Side-chain chemistry of a minibinder for an actinomycete GAF domain-containing protein

The site on this target, a GAF domain-containing protein from Actinomycetes, places leucines, prolines and tryptophans beside acidic and basic side chains. A binder has to cover nonpolar surface while leaving nearby charges either in water or with a partner. Ours is a 70-residue minibinder of helices and strands.

Target sequence: MARPESDLLDAAESHLRVGSAADVADAITRAHLPDFRAVGWYGVPPAGWSVAIDAEYADQVIPAPLVRRFGPDRFWERWTRAECLCKLADLPMLAWWPVHGLDVPPDFAGVWRTLQLEPAEADEVRRLIVTIALAPTVARPSLAPSVQP

Starting binder sequence: MTIILILRDDDDYSFDLFRLLRAYERARRRGPVNIIFRVARSGVTFRFTQAENTALGLDVPDPDLDDDDV

Predicted starting complex, target first:
Amino acid sequence: MARPESDLLDAAESHLRVGSAADVADAITRAHLPDFRAVGWYGVPPAGWSVAIDAEYADQVIPAPLVRRFGPDRFWERWTRAECLCKLADLPMLAWWPVHGLDVPPDFAGVWRTLQLEPAEADEVRRLIVTIALAPTVARPSLAPSVQP
Amino acid sequence: MTIILILRDDDDYSFDLFRLLRAYERARRRGPVNIIFRVARSGVTFRFTQAENTALGLDVPDPDLDDDDV
């Protein structure tokens, strides 16, 4: 019933701010964008949980090797999700790929949410794909698939 | 040749990877390339040999997927 991590993600948009890196320097965590912008996350995770965020412009061209390897369908959603898991695991994406690709491991103990945002006061409409992921700190994702509950 | 990347707390890992892909393409033309990632927060280092980079699909121009797959 009461799932504080899910309640937090249900309100995810209210915990996001887009601005310069300086504007969000006080965020709990952040993701950088081109042109010196960043997305900051301000939602305090429940005790014992860690949080990660990643963001990409939806109209960003997918590098050809990545399209060929992973396919184009909902690519930035899958990519930002994988990046969040890598951040939670403290791993580079290249170490993550051979084990999990862009998939969520079947034993992932956390939750995630992907949003599409248009920055509220932008003169140019560029849609952001933003993923937030939460996991118990003691059960962060790892390269050892389905080894530890 | 060895490409070294340092991953910092606020780095966007996607931008590091995209820059890496371009640098790898250029360096690979001259010979084998090794890659080292160091995660600054933990100090942990990940190393990728040329053989591992090929298995990861980093070699441009993708000859096995476009042509040899017939």

All structures and effects on binding described here are computed, and none has been tested experimentally. Each design is compared with the baseline, the best sequence up to that point.

1. If L56E is made in the starting binder, it is predicted to bind worse. Binder L56, in helix 2, rests against target L94 and P98 and makes a backbone hydrogen bond to target R69. The variant cannot be placed reliably, but a charge is probably costly among those nonpolar neighbors.

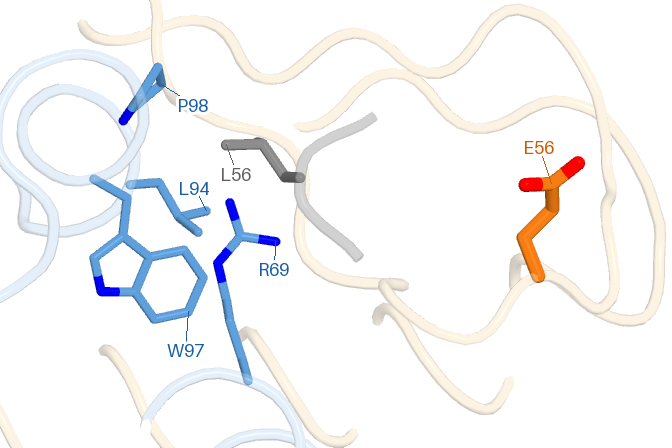
L56E is overlaid on the earlier pose, with the old side chain gray, the new one orange, and target R69, L94, W97 and P98 blue. In every panel, a dashed line is a polar contact in that particular model; some don't hold up in repeat predictions, and the text doesn't count them.

2. In the D10R variant, the modeled interaction is strengthened. Binder D10, in helix 1, only grazes target R30, whereas arginine lies against target K87 and D90. Binder D11 also gains a hydrogen bond to target T29 and a salt bridge with R30, and binder L17 shifts from target W97 to M93, so the benefit may be partly indirect. D10R joins the baseline.

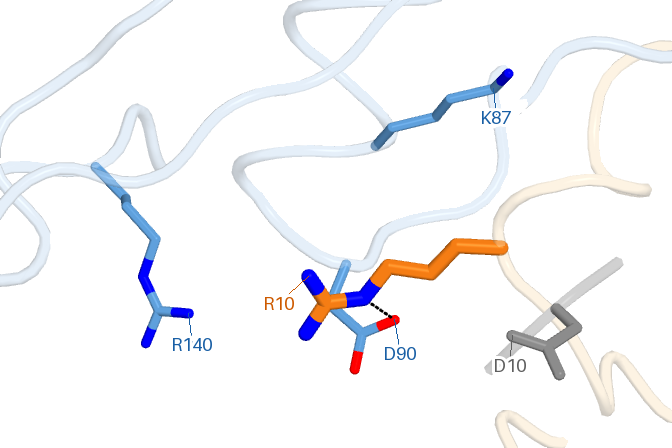
D10R is shown near target K87, D90 and R140, with the old binder overlaid on the new pose.

3. When F15R is introduced into the baseline, predicted binding is essentially unchanged. The helix 1 phenylalanine hardly reaches target H32, and arginine makes fuller contact without evident benefit. The position seems peripheral, and F15 stays.

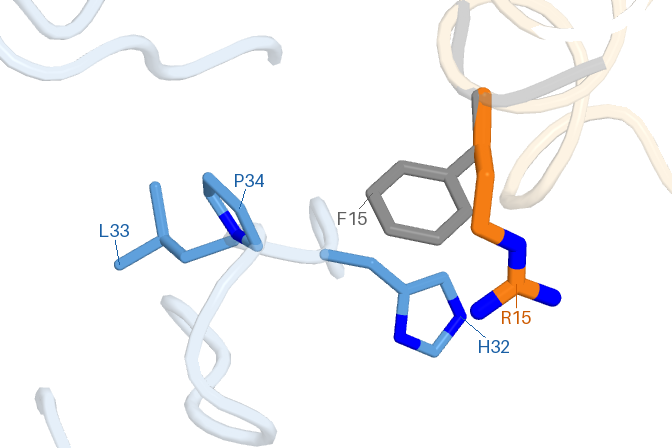
F15R is shown beside target H32, L33 and P34.

4. If Y13M is made, the binder is expected to bind less well. The helix 1 tyrosine contacts target D90 and L91 and hydrogen-bonds to D90. Methionine, which has no hydroxyl, lies against target K87 instead. Losing both the ring packing and the polar bond probably explains the decline.

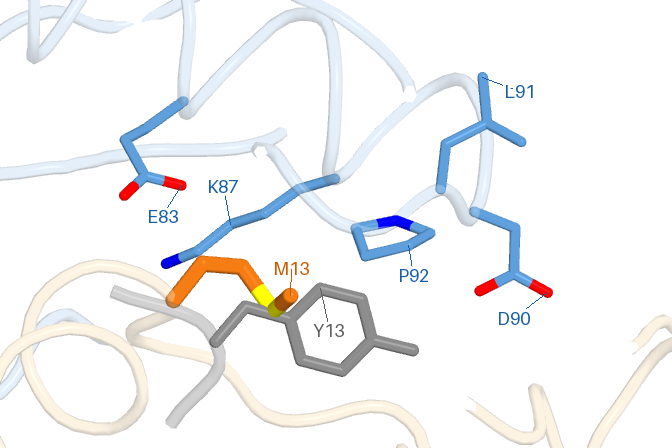
Y13M is shown among target E83, K87, D90, L91 and P92.

5. In the D11T variant, the computed interaction is weakened. Threonine touches target R30 and H32, but the aspartate's hydrogen bond to target T29 and salt bridge with R30 are gone. Contact alone appears to be a poor substitute for complementary charge.

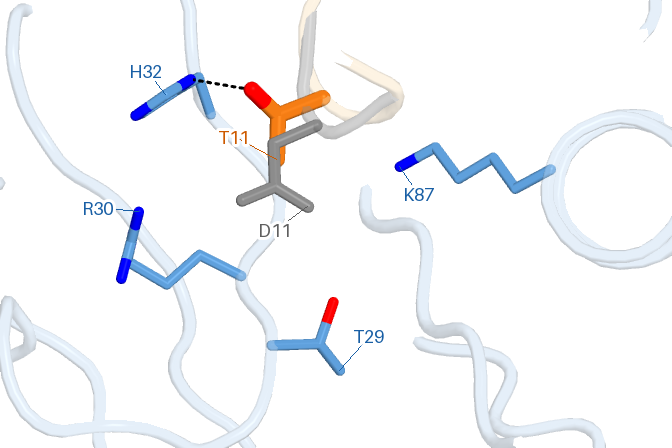
D11T is shown with target T29, R30, H32 and K87.

6. When S14H is introduced, predicted binding is weakened. Serine, in helix 1, hydrogen-bonds to target E56 and E83, while histidine turns to target H32 and bonds to its backbone. A small hydroxyl probably fits between the two carboxylates where a ring cannot.

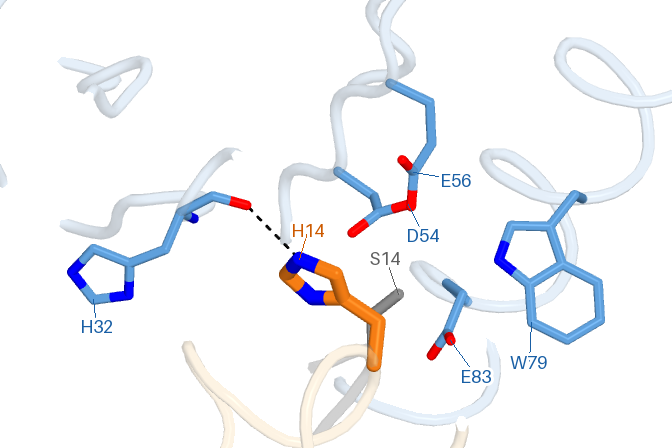
S14H is shown among target H32, D54, E56, W79 and E83.

7. If D11L is made, the binder is predicted to bind far worse. Leucine loses the aspartate's polar bonds and only brushes target R30, H32 and K87. As with threonine, removing the carboxylate seems costly, and here there is little packing to compensate.

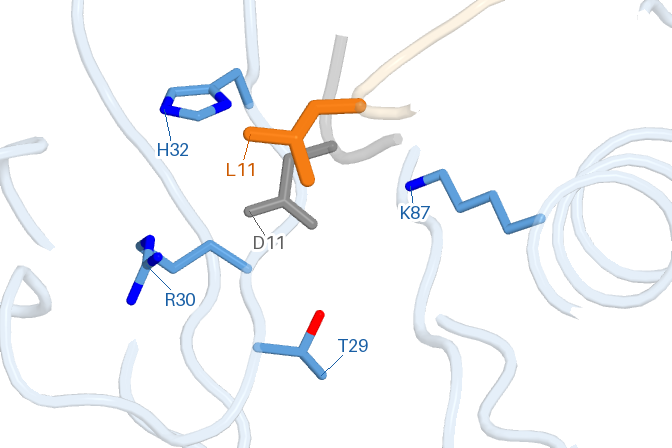
D11L is shown with target T29, R30, H32 and K87.

8. In the F48R variant, the modeled interaction is weakened. Binder F48, on strand 3, covers target L94 and A95. Arginine instead hydrogen-bonds to the backbone of L94, and binder L56 loses contact with that same leucine. The polar bond apparently does not repay the lost nonpolar burial.

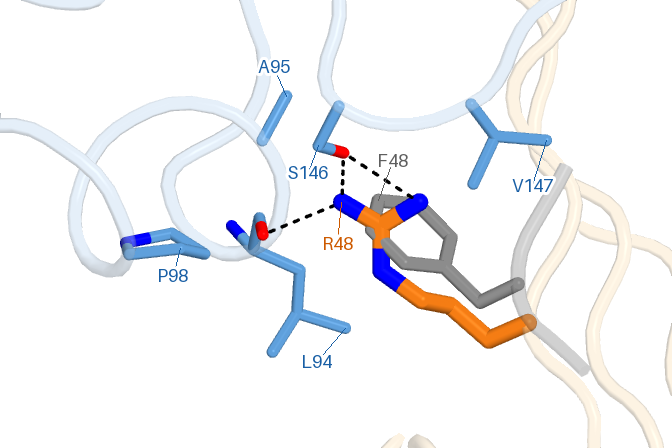
F48R is shown near target L94, A95 and P98.

9. When V60A is introduced, computed binding is weakened. Valine reaches from a binder loop to target P65, whereas alanine keeps no consistent contact. Even a small nonpolar contact outside the helices and strands seems to contribute.

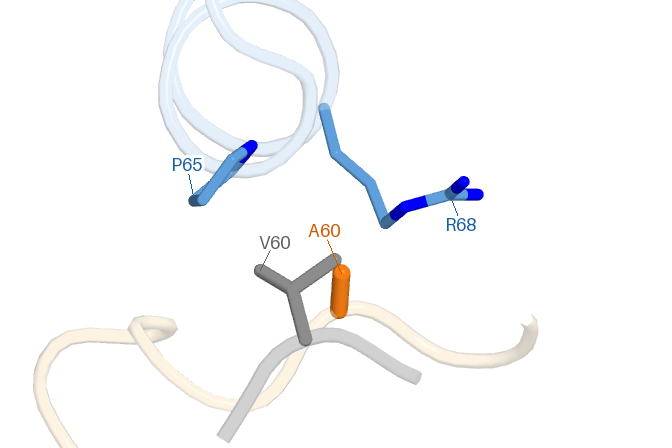
V60A is shown beside target P65 and R68.

10. If D12P is made, the binder is expected to bind much more weakly. Binder D12 hydrogen-bonds to target H32, while proline finds no lasting partner. Binder D11 also loses its bond to target T29, and binder S14 loses its bond to target E56 and its packing against E83. Proline lacks an amide hydrogen and restricts the backbone, so it may distort this part of helix 1.

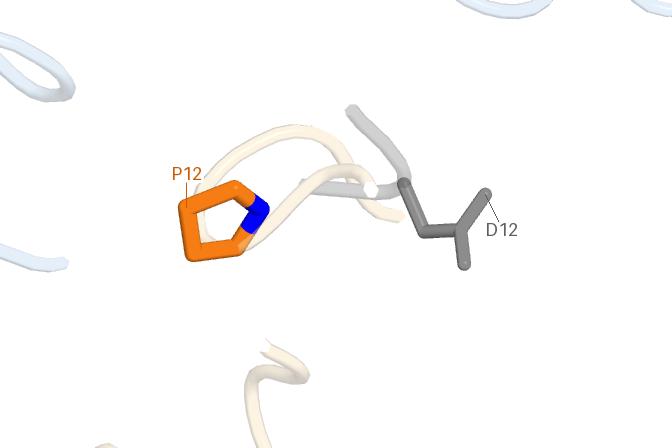
D12P is shown with the old binder overlaid on the new pose and no target residue close enough to draw.

11. In the Y13K variant, the predicted interaction is weakened. Lysine leaves the tyrosine's partners, target D90 and L91, for salt bridges with target D54 and E56 and a bond to the A55 backbone. Some packing is gained elsewhere, but binder D12 and S14 lose their hydrogen bonds to target H32 and E56, respectively. The new salt bridges may therefore come at the expense of a better existing network.

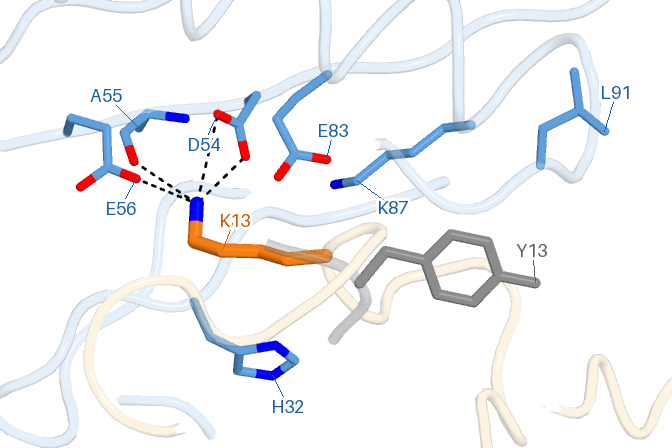
Y13K is shown among target H32, D54, A55, E56 and L91.

12. When L58F is introduced, predicted binding is greatly weakened. Binder L58 sits in a loop against target L94. The variant yields no dependable binding arrangement, so its contacts cannot explain the result, though the larger, flat ring may simply not fit.

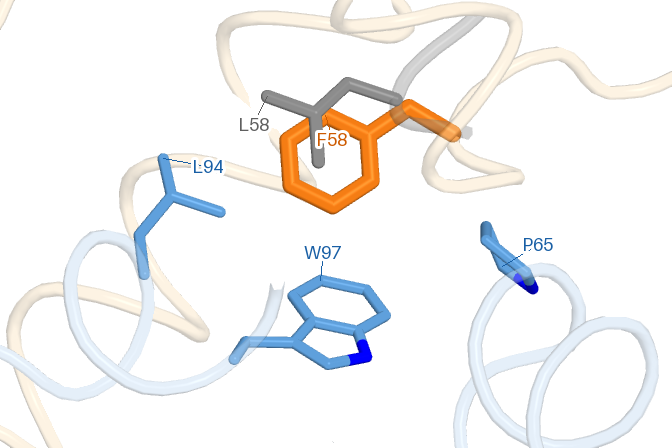
L58F is shown near target P65, L94 and W97.

13. If L17F is made, the binder is predicted to bind better. Leucine, in helix 1, touches target W79 and M93, and phenylalanine keeps both while reaching L66 and W97. Binder L56 also gains target W97, and binder V60 gains target A64. The ring probably fills this tryptophan-lined hollow more completely. L17F joins D10R in the baseline.

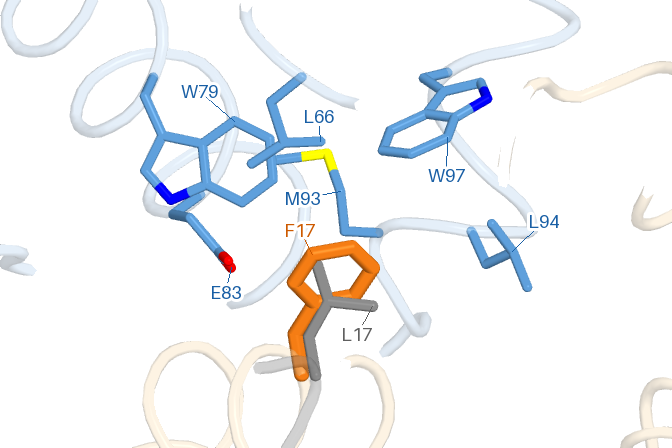
L17F is shown among target L66, W79, M93 and W97.

14. In the R41Y variant, the computed interaction is weakened. The binder's loop arginine forms a salt bridge with target D90, which tyrosine replaces with packing and a hydrogen bond. Binder R10 picks up a salt bridge to D90, but binder Y13 loses its bond there and binder L7 leaves target P92. The cost may lie in this wider rearrangement.

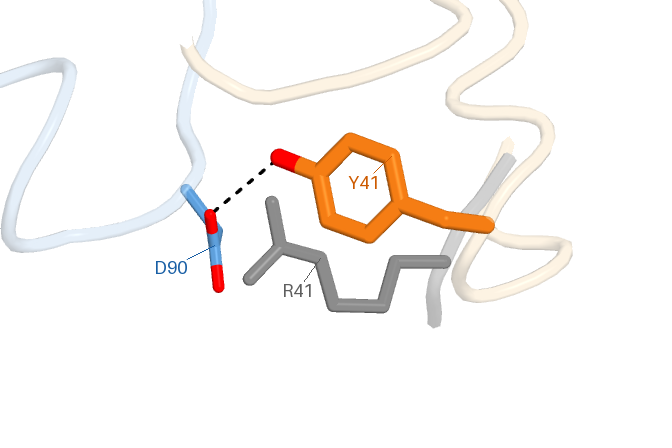
R41Y is shown beside target D90.

15. When F37I is introduced, modeled binding is improved. On strand 2, both side chains lie against target P92 and L94. Elsewhere, binder D11 gains a bond to the backbone of target R30, and binder Y13 loses contact with target L91. These contacts do not clearly explain the gain, although β-branched isoleucine generally suits a strand. F37I is carried forward.

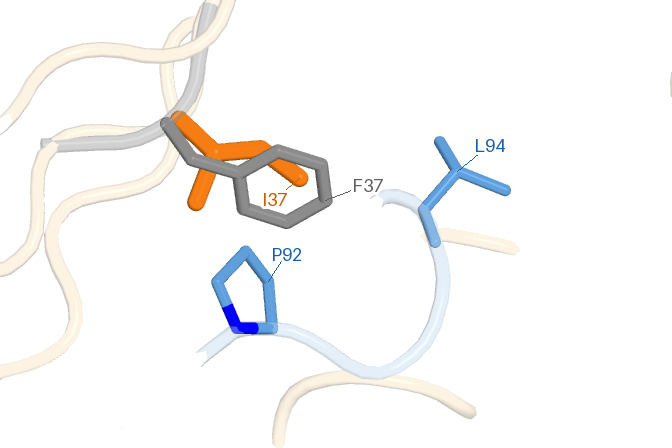
F37I is shown with target P92 and L94.

16. If D12R is made, the binder is expected to bind about equally well. Arginine rests against target H32 without the aspartate's hydrogen bond. Binder S14 gains a bond to target E83, while binder D11 loses its bond to the target R30 backbone. This tolerance suggests that proline's penalty here comes mainly from the backbone. D12 stays.

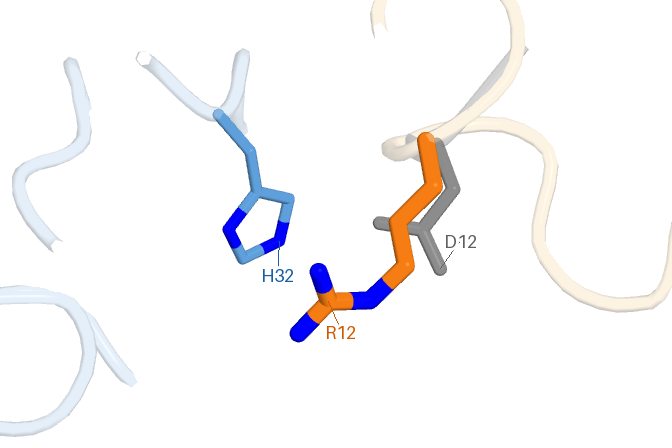
D12R is shown beside target H32.

The best design overall is D10R+L17F+F37I. It is predicted to bind far better than the starting binder, and its interface is modeled with confidence.

Final binder sequence: MTIILILRDRDDYSFDFFRLLRAYERARRRGPVNIIIRVARSGVTFRFTQAENTALGLDVPDPDLDDDDV

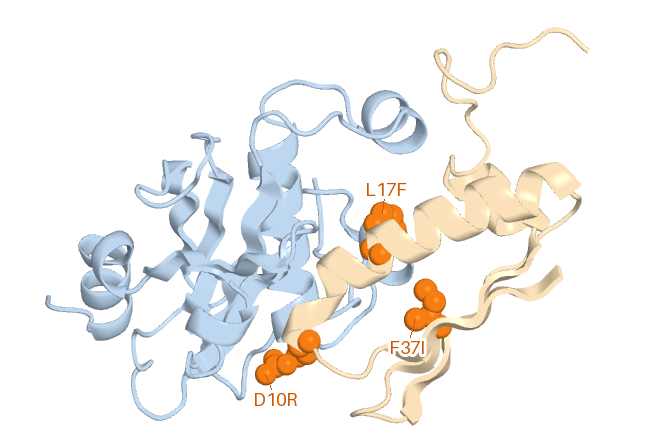
The final complex is shown with the target pale blue, the binder pale orange, and the side chains of D10R+L17F+F37I as orange spheres.

For this target, the predictions favor a helix 1 that is polar at one end and aromatic further along. The polar part calls for arginine at binder position 10 against target K87, aspartate at 11 for target T29 and R30, tyrosine at 13 for target D90, and a small serine at 14 by target E56 and E83. Binder F17 and F18 then cover the target's hydrophobic surface around L66, W76, W79 and W97. Binder positions 12 and 15 tolerate arginine, and position 41 prefers it to tyrosine.

Around target P92, L94 and A95, the models favor nonpolar side chains of suitable size: binder I37, F46, F48, L56 and L58, with V60 reaching target P65. They argue against charge at binder positions 48 and 56, extra bulk at 14 and 58, trimming position 60, replacing the aspartate at 11 or tyrosine at 13, and proline at 12.